The target is a bacterial DRTGG domain-containing protein.

Target sequence: MKISEIKEILKGRMLCGEDRMDAVIVAGGAADLMEDVLAAAAKGCVLLTGVTTDHVIRTSKIVGVETIVIVRGKNPPKEFIEMAKSFEIPLMVTEYSLFVACGRLYMNGIRGLDGSW

Starting nanobody, numbered sequentially along the chain: QVQLVESGGGMVQPGGSLRLSCAASGFSISTAFLSWVRRAPGKGPEWVSDIYVPKDETWYADSVKGRFTISRDNAKNTLYLQMNSLKPEDTALYYCARIDISYPTDFSHWGQGTQVTVSS

This is the structural model for those sequences.
């Protein structure tokens, strides 16, 4: 599944990384607590989160997260967006809640990396 | 104990240059994720630049890109920030910080800071 397809499914608004919309996503992870982001994030994944602290961007880069989806229509801080741009991580916002956003991606074939499905 | 000590700040005219140093002890920077952060008077902290030393990857805030360069010397266990084409808006207390990806908070340790003042 491409980032462009995730954006369509989630009715997302891109904040950066529109030049990478053809990049392929292999799995999904979600966390709404910073301490859980490392466990939810994996190489080649879409990360769905309501957390907008700098650590999300740094963790995502080290792990190899392909794109970040901010849920509940939250408006990330300007520095968060700036870091995502600099780290070259595509960033979008969806109005959907975390559960609904995950459900929509799951219904379209996205699964978790740990084989728990 | 983990310590970070910044130095190299000072007063400089607009357009000038400074090189900041961050001497680390208690850990090896060769495996670290390190950051420069600044705090201008009356403002909150502002991210300046990151380096992930194991992969030699670097990132910059838009406000400093092209003017500032983050680097390190693993043998001296020291992080650097070369600041060129300095502007009055670069006036701030500059900190280096160690980022621990395993912790839920952004920074695990940082130094006392070094003052940079850019004025005529």

All structures and binding effects described here are predicted by computation, and none has been measured.

## Step 1: D50Y

The substitution D50Y, in the binder's CDR2, makes predicted binding much weaker than that of the starting design. D50 forms a salt bridge with target R58 and rests against target F87. Tyrosine removes the negative charge and adds a bulky ring, and the variant cannot be placed reliably on the target. Either lost charge pairing or crowding could be responsible. The starting sequence remains the working design.

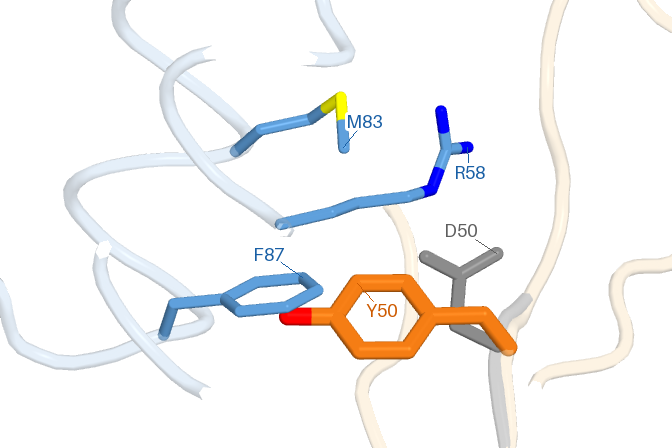
D50Y laid onto the working design's pose, with the old side chain in gray, the new one in orange, and target R58, M83 and F87 in blue. In every panel, a dashed line is a polar contact in that particular model; the text goes by what most predictions agree on, which may be fewer bonds.

## Step 2: D50I

At the same position, D50I scores far below the working design. Isoleucine is much closer to aspartate in size and might suit the ring of target F87, but it offers no partner for the charge of target R58. No dependable complex emerges, which points to the missing salt bridge more than to bulk. D50 stays.

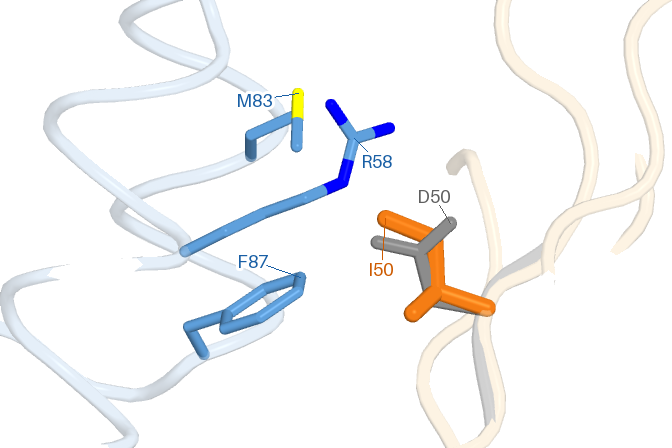
D50I overlaid on the working design's pose, beside target R58, M83 and F87.

## Step 3: W59Q

With W59Q, also in CDR2, the nanobody is predicted to bind far more weakly. The tryptophan lies against target K61 and F87, whose long hydrocarbon stem and aromatic ring are natural partners for a broad indole. Glutamine is smaller, flexible and polar, and the variant has no well-defined binding mode. Loss of that flat packing surface is the likely cause, and W59 is retained.

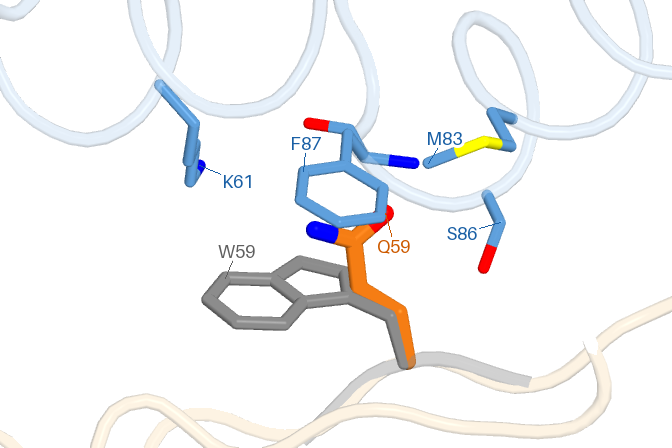
W59Q placed on the working design's pose, with target K61, M83, S86 and F87.

## Step 4: E57L

The CDR2 substitution E57L is predicted to be strongly deleterious. E57 only grazes target K61, yet with leucine in its place the binder's position on the target becomes uncertain. So slight a contact does not explain so large an effect. Longer-range attraction between glutamate and lysine may contribute, but that is conjecture. The working design keeps E57.

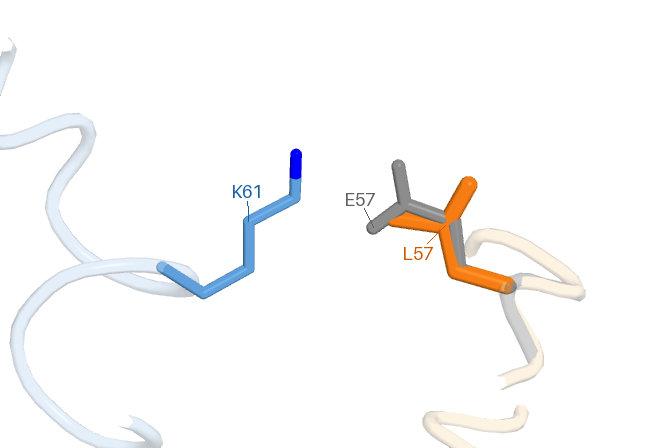
E57L superimposed on the working design's pose, near target K61.

## Step 5: W59F

Predicted binding is greatly reduced by W59F. Phenylalanine preserves an aromatic ring where tryptophan meets target K61 and F87, but the variant yields no trustworthy bound structure. Aromatic character alone therefore seems insufficient, and the larger indole may be needed to span both target residues. The substitution is set aside.

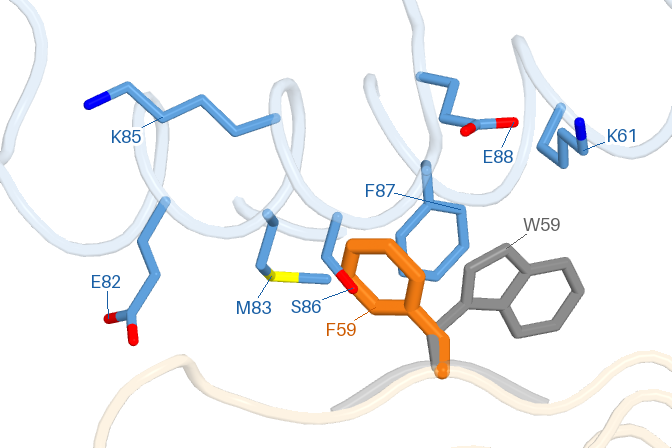
W59F laid onto the working design's pose, among target residues including K61, M83, S86 and F87.

## Step 6: K55R

K55R, in CDR2, scores far above the working design. The lysine has no lasting contact with the target, whereas the arginine forms hydrogen bonds to the backbone of target K61 and I62 and leans on I62.

Both side chains are positive, so the gain probably comes from geometry. Arginine reaches farther and spreads its hydrogen-bond donors across a flat guanidinium group, an arrangement well suited to neighboring backbone carbonyls. K55R enters the working design.

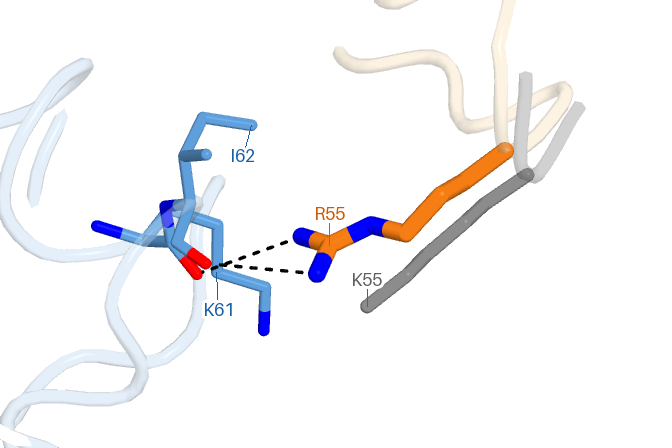
K55R in the binder, shown with target K61 and I62.

## Step 7: D50S

On this new background, D50S makes predicted binding much weaker. Serine is small and polar but cannot replace the salt bridge from D50 to target R58, and no reliable placement is found for the variant. A large aromatic, a branched aliphatic and a small polar residue now share the same outcome, so the missing carboxylate is the simplest explanation. D50 is kept.

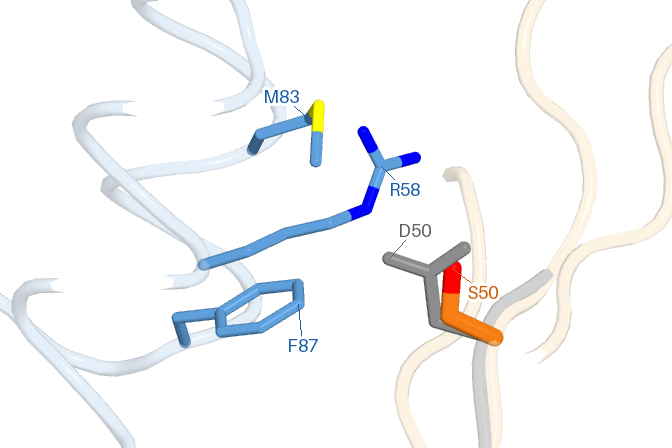
D50S overlaid on the working design's pose, with target R58, M83 and F87.

## Step 8: D106G

Predicted binding is improved by D106G, in CDR3. The aspartate only brushes target H55 and R58, and the glycine has only marginal contact with H55. The larger changes lie elsewhere: binder I101 gains packing against target L38, R58 and T59. In exchange, binder F33 loses contact with target F87, binder Y103 loses its backbone hydrogen bond to target H55, and binder P104 leaves target E35.

Glycine permits backbone shapes that other residues disfavor, so it may let the loop settle with I101 better seated. D106G is carried forward alongside K55R.

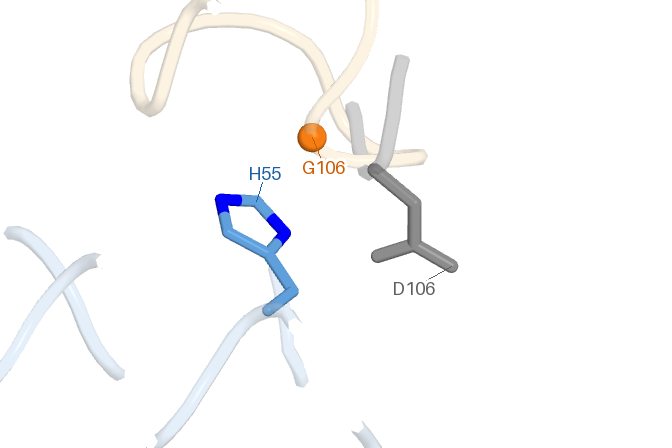
D106G near target H55, with the previous binder laid onto the new pose.

## Step 9: I99F

With I99F, another CDR3 substitution, the nanobody is predicted to bind more tightly. Isoleucine packs only against target R58, while phenylalanine reaches target H55, R58 and I62. The ring plausibly covers more of the helix face formed by these residues, which lie on successive turns.

Binder I101 gives up its packing against target H55 and R58, binder F33 regains target F87, and framework W47 adds packing against target E79. The working design takes up I99F.

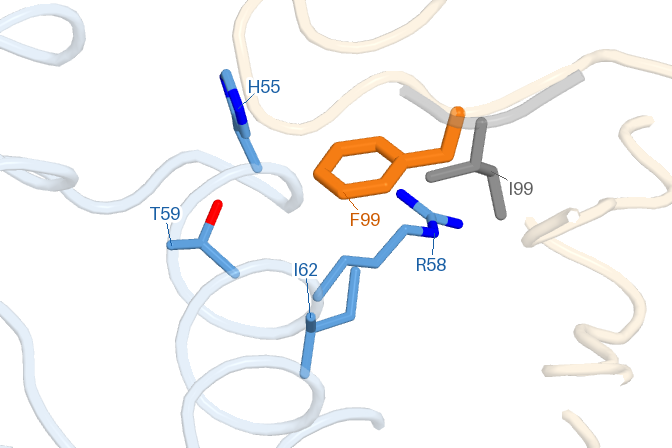
I99F alongside target H55, R58, T59 and I62.

## Step 10: F33Q

In CDR1, F33Q scores far below the working design. F33 touches target R58, I62 and F87, but glutamine keeps only I62. Binder R55 also loses its hydrogen bond to the backbone of target K61, and binder W47 its packing against target E79. New contacts from binder Y52 to target K61 and F87 evidently do not compensate. The site appears to need a nonpolar side chain, and F33 stays.

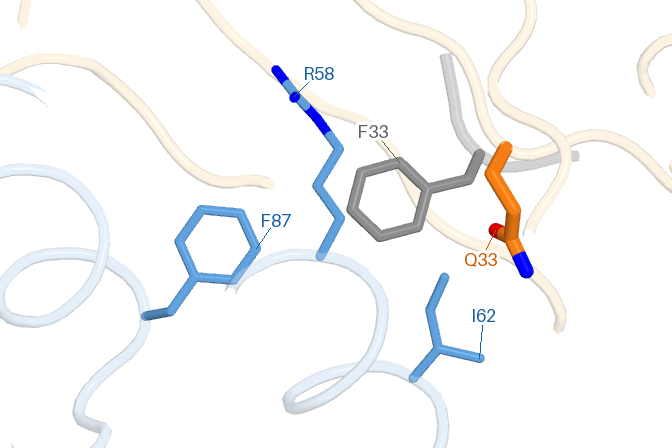
F33Q shown with target R58, I62 and F87.

## Step 11: P104A

The CDR3 substitution P104A is predicted to be roughly neutral. In the working design, P104 makes a backbone hydrogen bond with target H55. Alanine merely skims target M34 and H55, and binder I101 loses its contact with target L38. These interactions may contribute little, or their loss may be offset in ways the contacts do not reveal. With no clear gain, the working design retains proline.

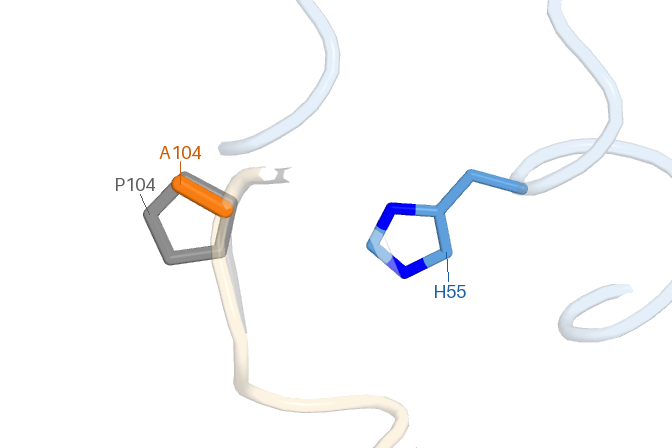
P104A next to target H55.

## Step 12: F107D

Predicted binding is far weaker with F107D, in CDR3. The phenylalanine rests against target R58, and the aspartate variant has no convincing bound arrangement. An acid near arginine might seem attractive, but R58 already pairs with binder D50. The substitution probably removes useful aromatic packing and may bring two negative charges too close together. F107 is retained.

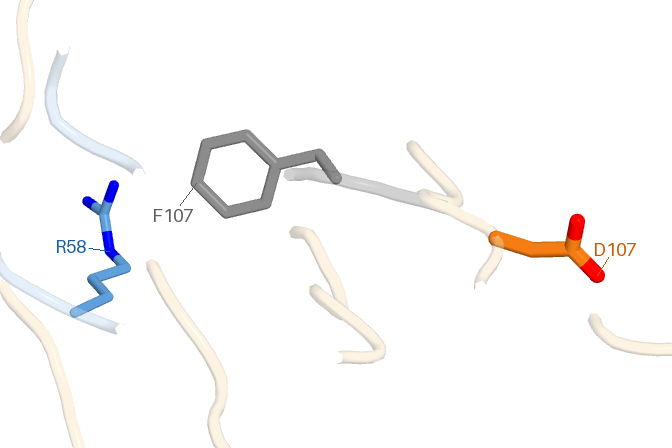
F107D superimposed on the working design's pose, beside target R58.

## Step 13: W59V

Back in CDR2, W59V greatly reduces predicted binding. Tryptophan now contacts target K61, S86 and F87, and valine keeps the latter two but falls short of K61. Binder E57 gains packing and a salt bridge with that lysine, while binder W47 loses its packing against target E79 and binder P104 its backbone hydrogen bond to target H55.

The new ion pair does not appear to make up for these losses. Together with the glutamine and phenylalanine variants, this suggests that the full indole matters, and W59 remains.

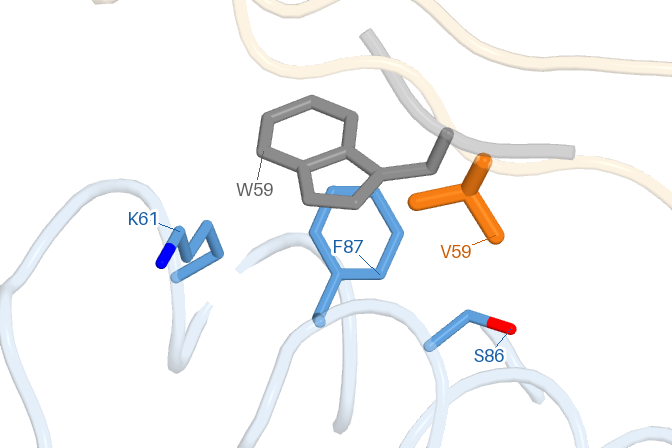
W59V with target K61, S86 and F87.

## Step 14: I101Q

The variant carrying I101Q, in CDR3, is predicted to bind much more weakly. I101 nestles against target L38 and T59 and makes a backbone hydrogen bond with target H55. Glutamine could in principle keep a backbone bond, but the complex is no longer modelled with confidence. Its amide is probably a poor match for the nonpolar surface that isoleucine covers. The working design is unchanged.

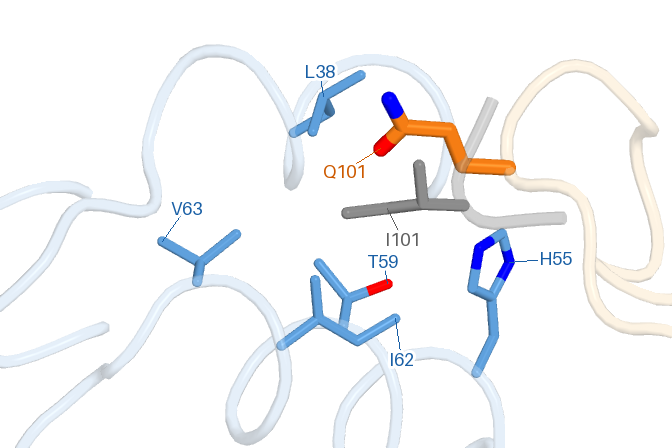
I101Q laid onto the working design's pose, among target L38, H55, T59, I62 and V63.

## Step 15: D50I

D50I, now tested in the presence of K55R, D106G and I99F, again scores far below the working design. As before, it removes the salt bridge to target R58 and leaves the binder without a dependable position. The contacts gained elsewhere apparently cannot stand in for this charge pair, so D50 stays.

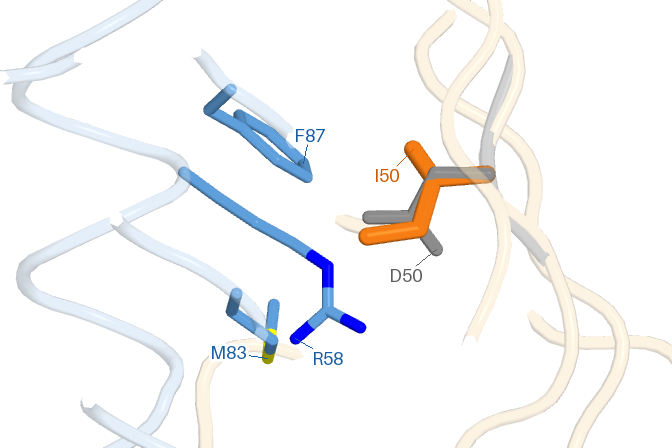
D50I overlaid on the current working design's pose, with target R58, M83 and F87.

## Step 16: F33L

Predicted binding is essentially unchanged by F33L. Leucine preserves the packing against target R58 and I62 and loses that against target F87. Set beside F33Q, this suggests that nonpolar bulk against R58 and I62 matters more here than an aromatic ring or contact with F87. Leucine brings no clear advantage, and F33 is kept.

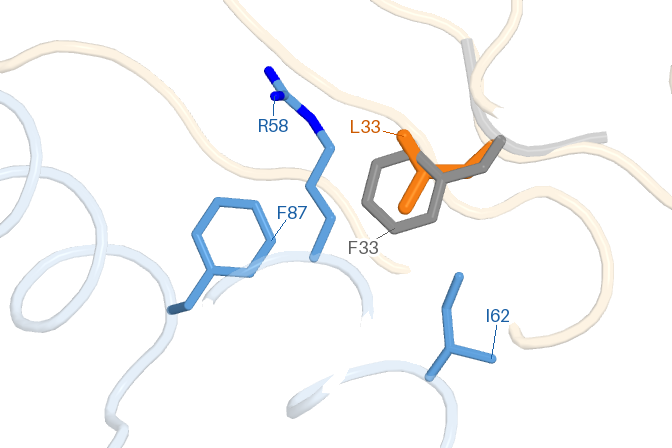
F33L beside target R58, I62 and F87.

## The final design and what the target favors

The best design of the series carries K55R, D106G and I99F. Its predicted binding is much stronger than that of the starting nanobody, and its interface is modelled with confidence.

Final sequence: QVQLVESGGGMVQPGGSLRLSCAASGFSISTAFLSWVRRAPGKGPEWVSDIYVPRDETWYADSVKGRFTISRDNAKNTLYLQMNSLKPEDTALYYCARFDISYPTGFSHWGQGTQVTVSS

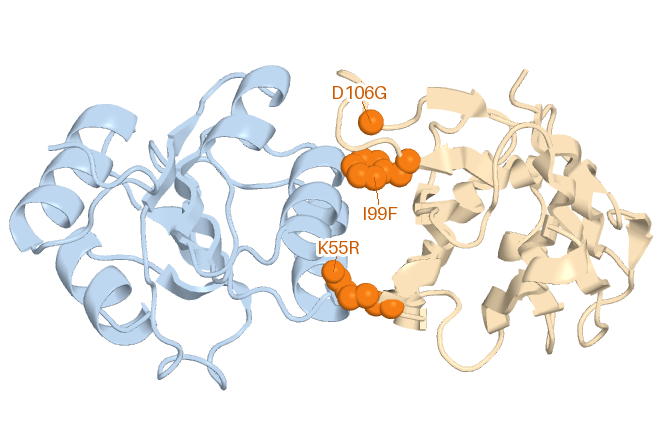
The whole final complex, with the target in pale blue, the binder in pale orange and the side chains that differ from the start as orange spheres.

The predictions favor a binder that pairs with the charge of target R58 and surrounds it with nonpolar side chains. Binder D50 supplies the carboxylate, while F33, F99 and F107 supply the packing. Leucine serves about as well at position 33, and phenylalanine is preferred to isoleucine at 99.

Around this center, the favored binder has tryptophan at 59 across target K61, S86 and F87, arginine at 55 to reach the backbone of target K61 and I62, and isoleucine at 101 against target L38 and T59. Glycine is preferred to aspartate at 106, perhaps for loop freedom, and position 104 tolerates alanine. Binder Y52 adds contact with target I62, and framework W47, Y60 and D62 line the target's helical surface from E79 to F87, though their importance is untested.

The predictions argue against removing the charge at binder position 50, shrinking W59, or placing polar residues at 33, 101 or 107. They also disfavor leucine in place of E57, even though that glutamate makes little direct contact.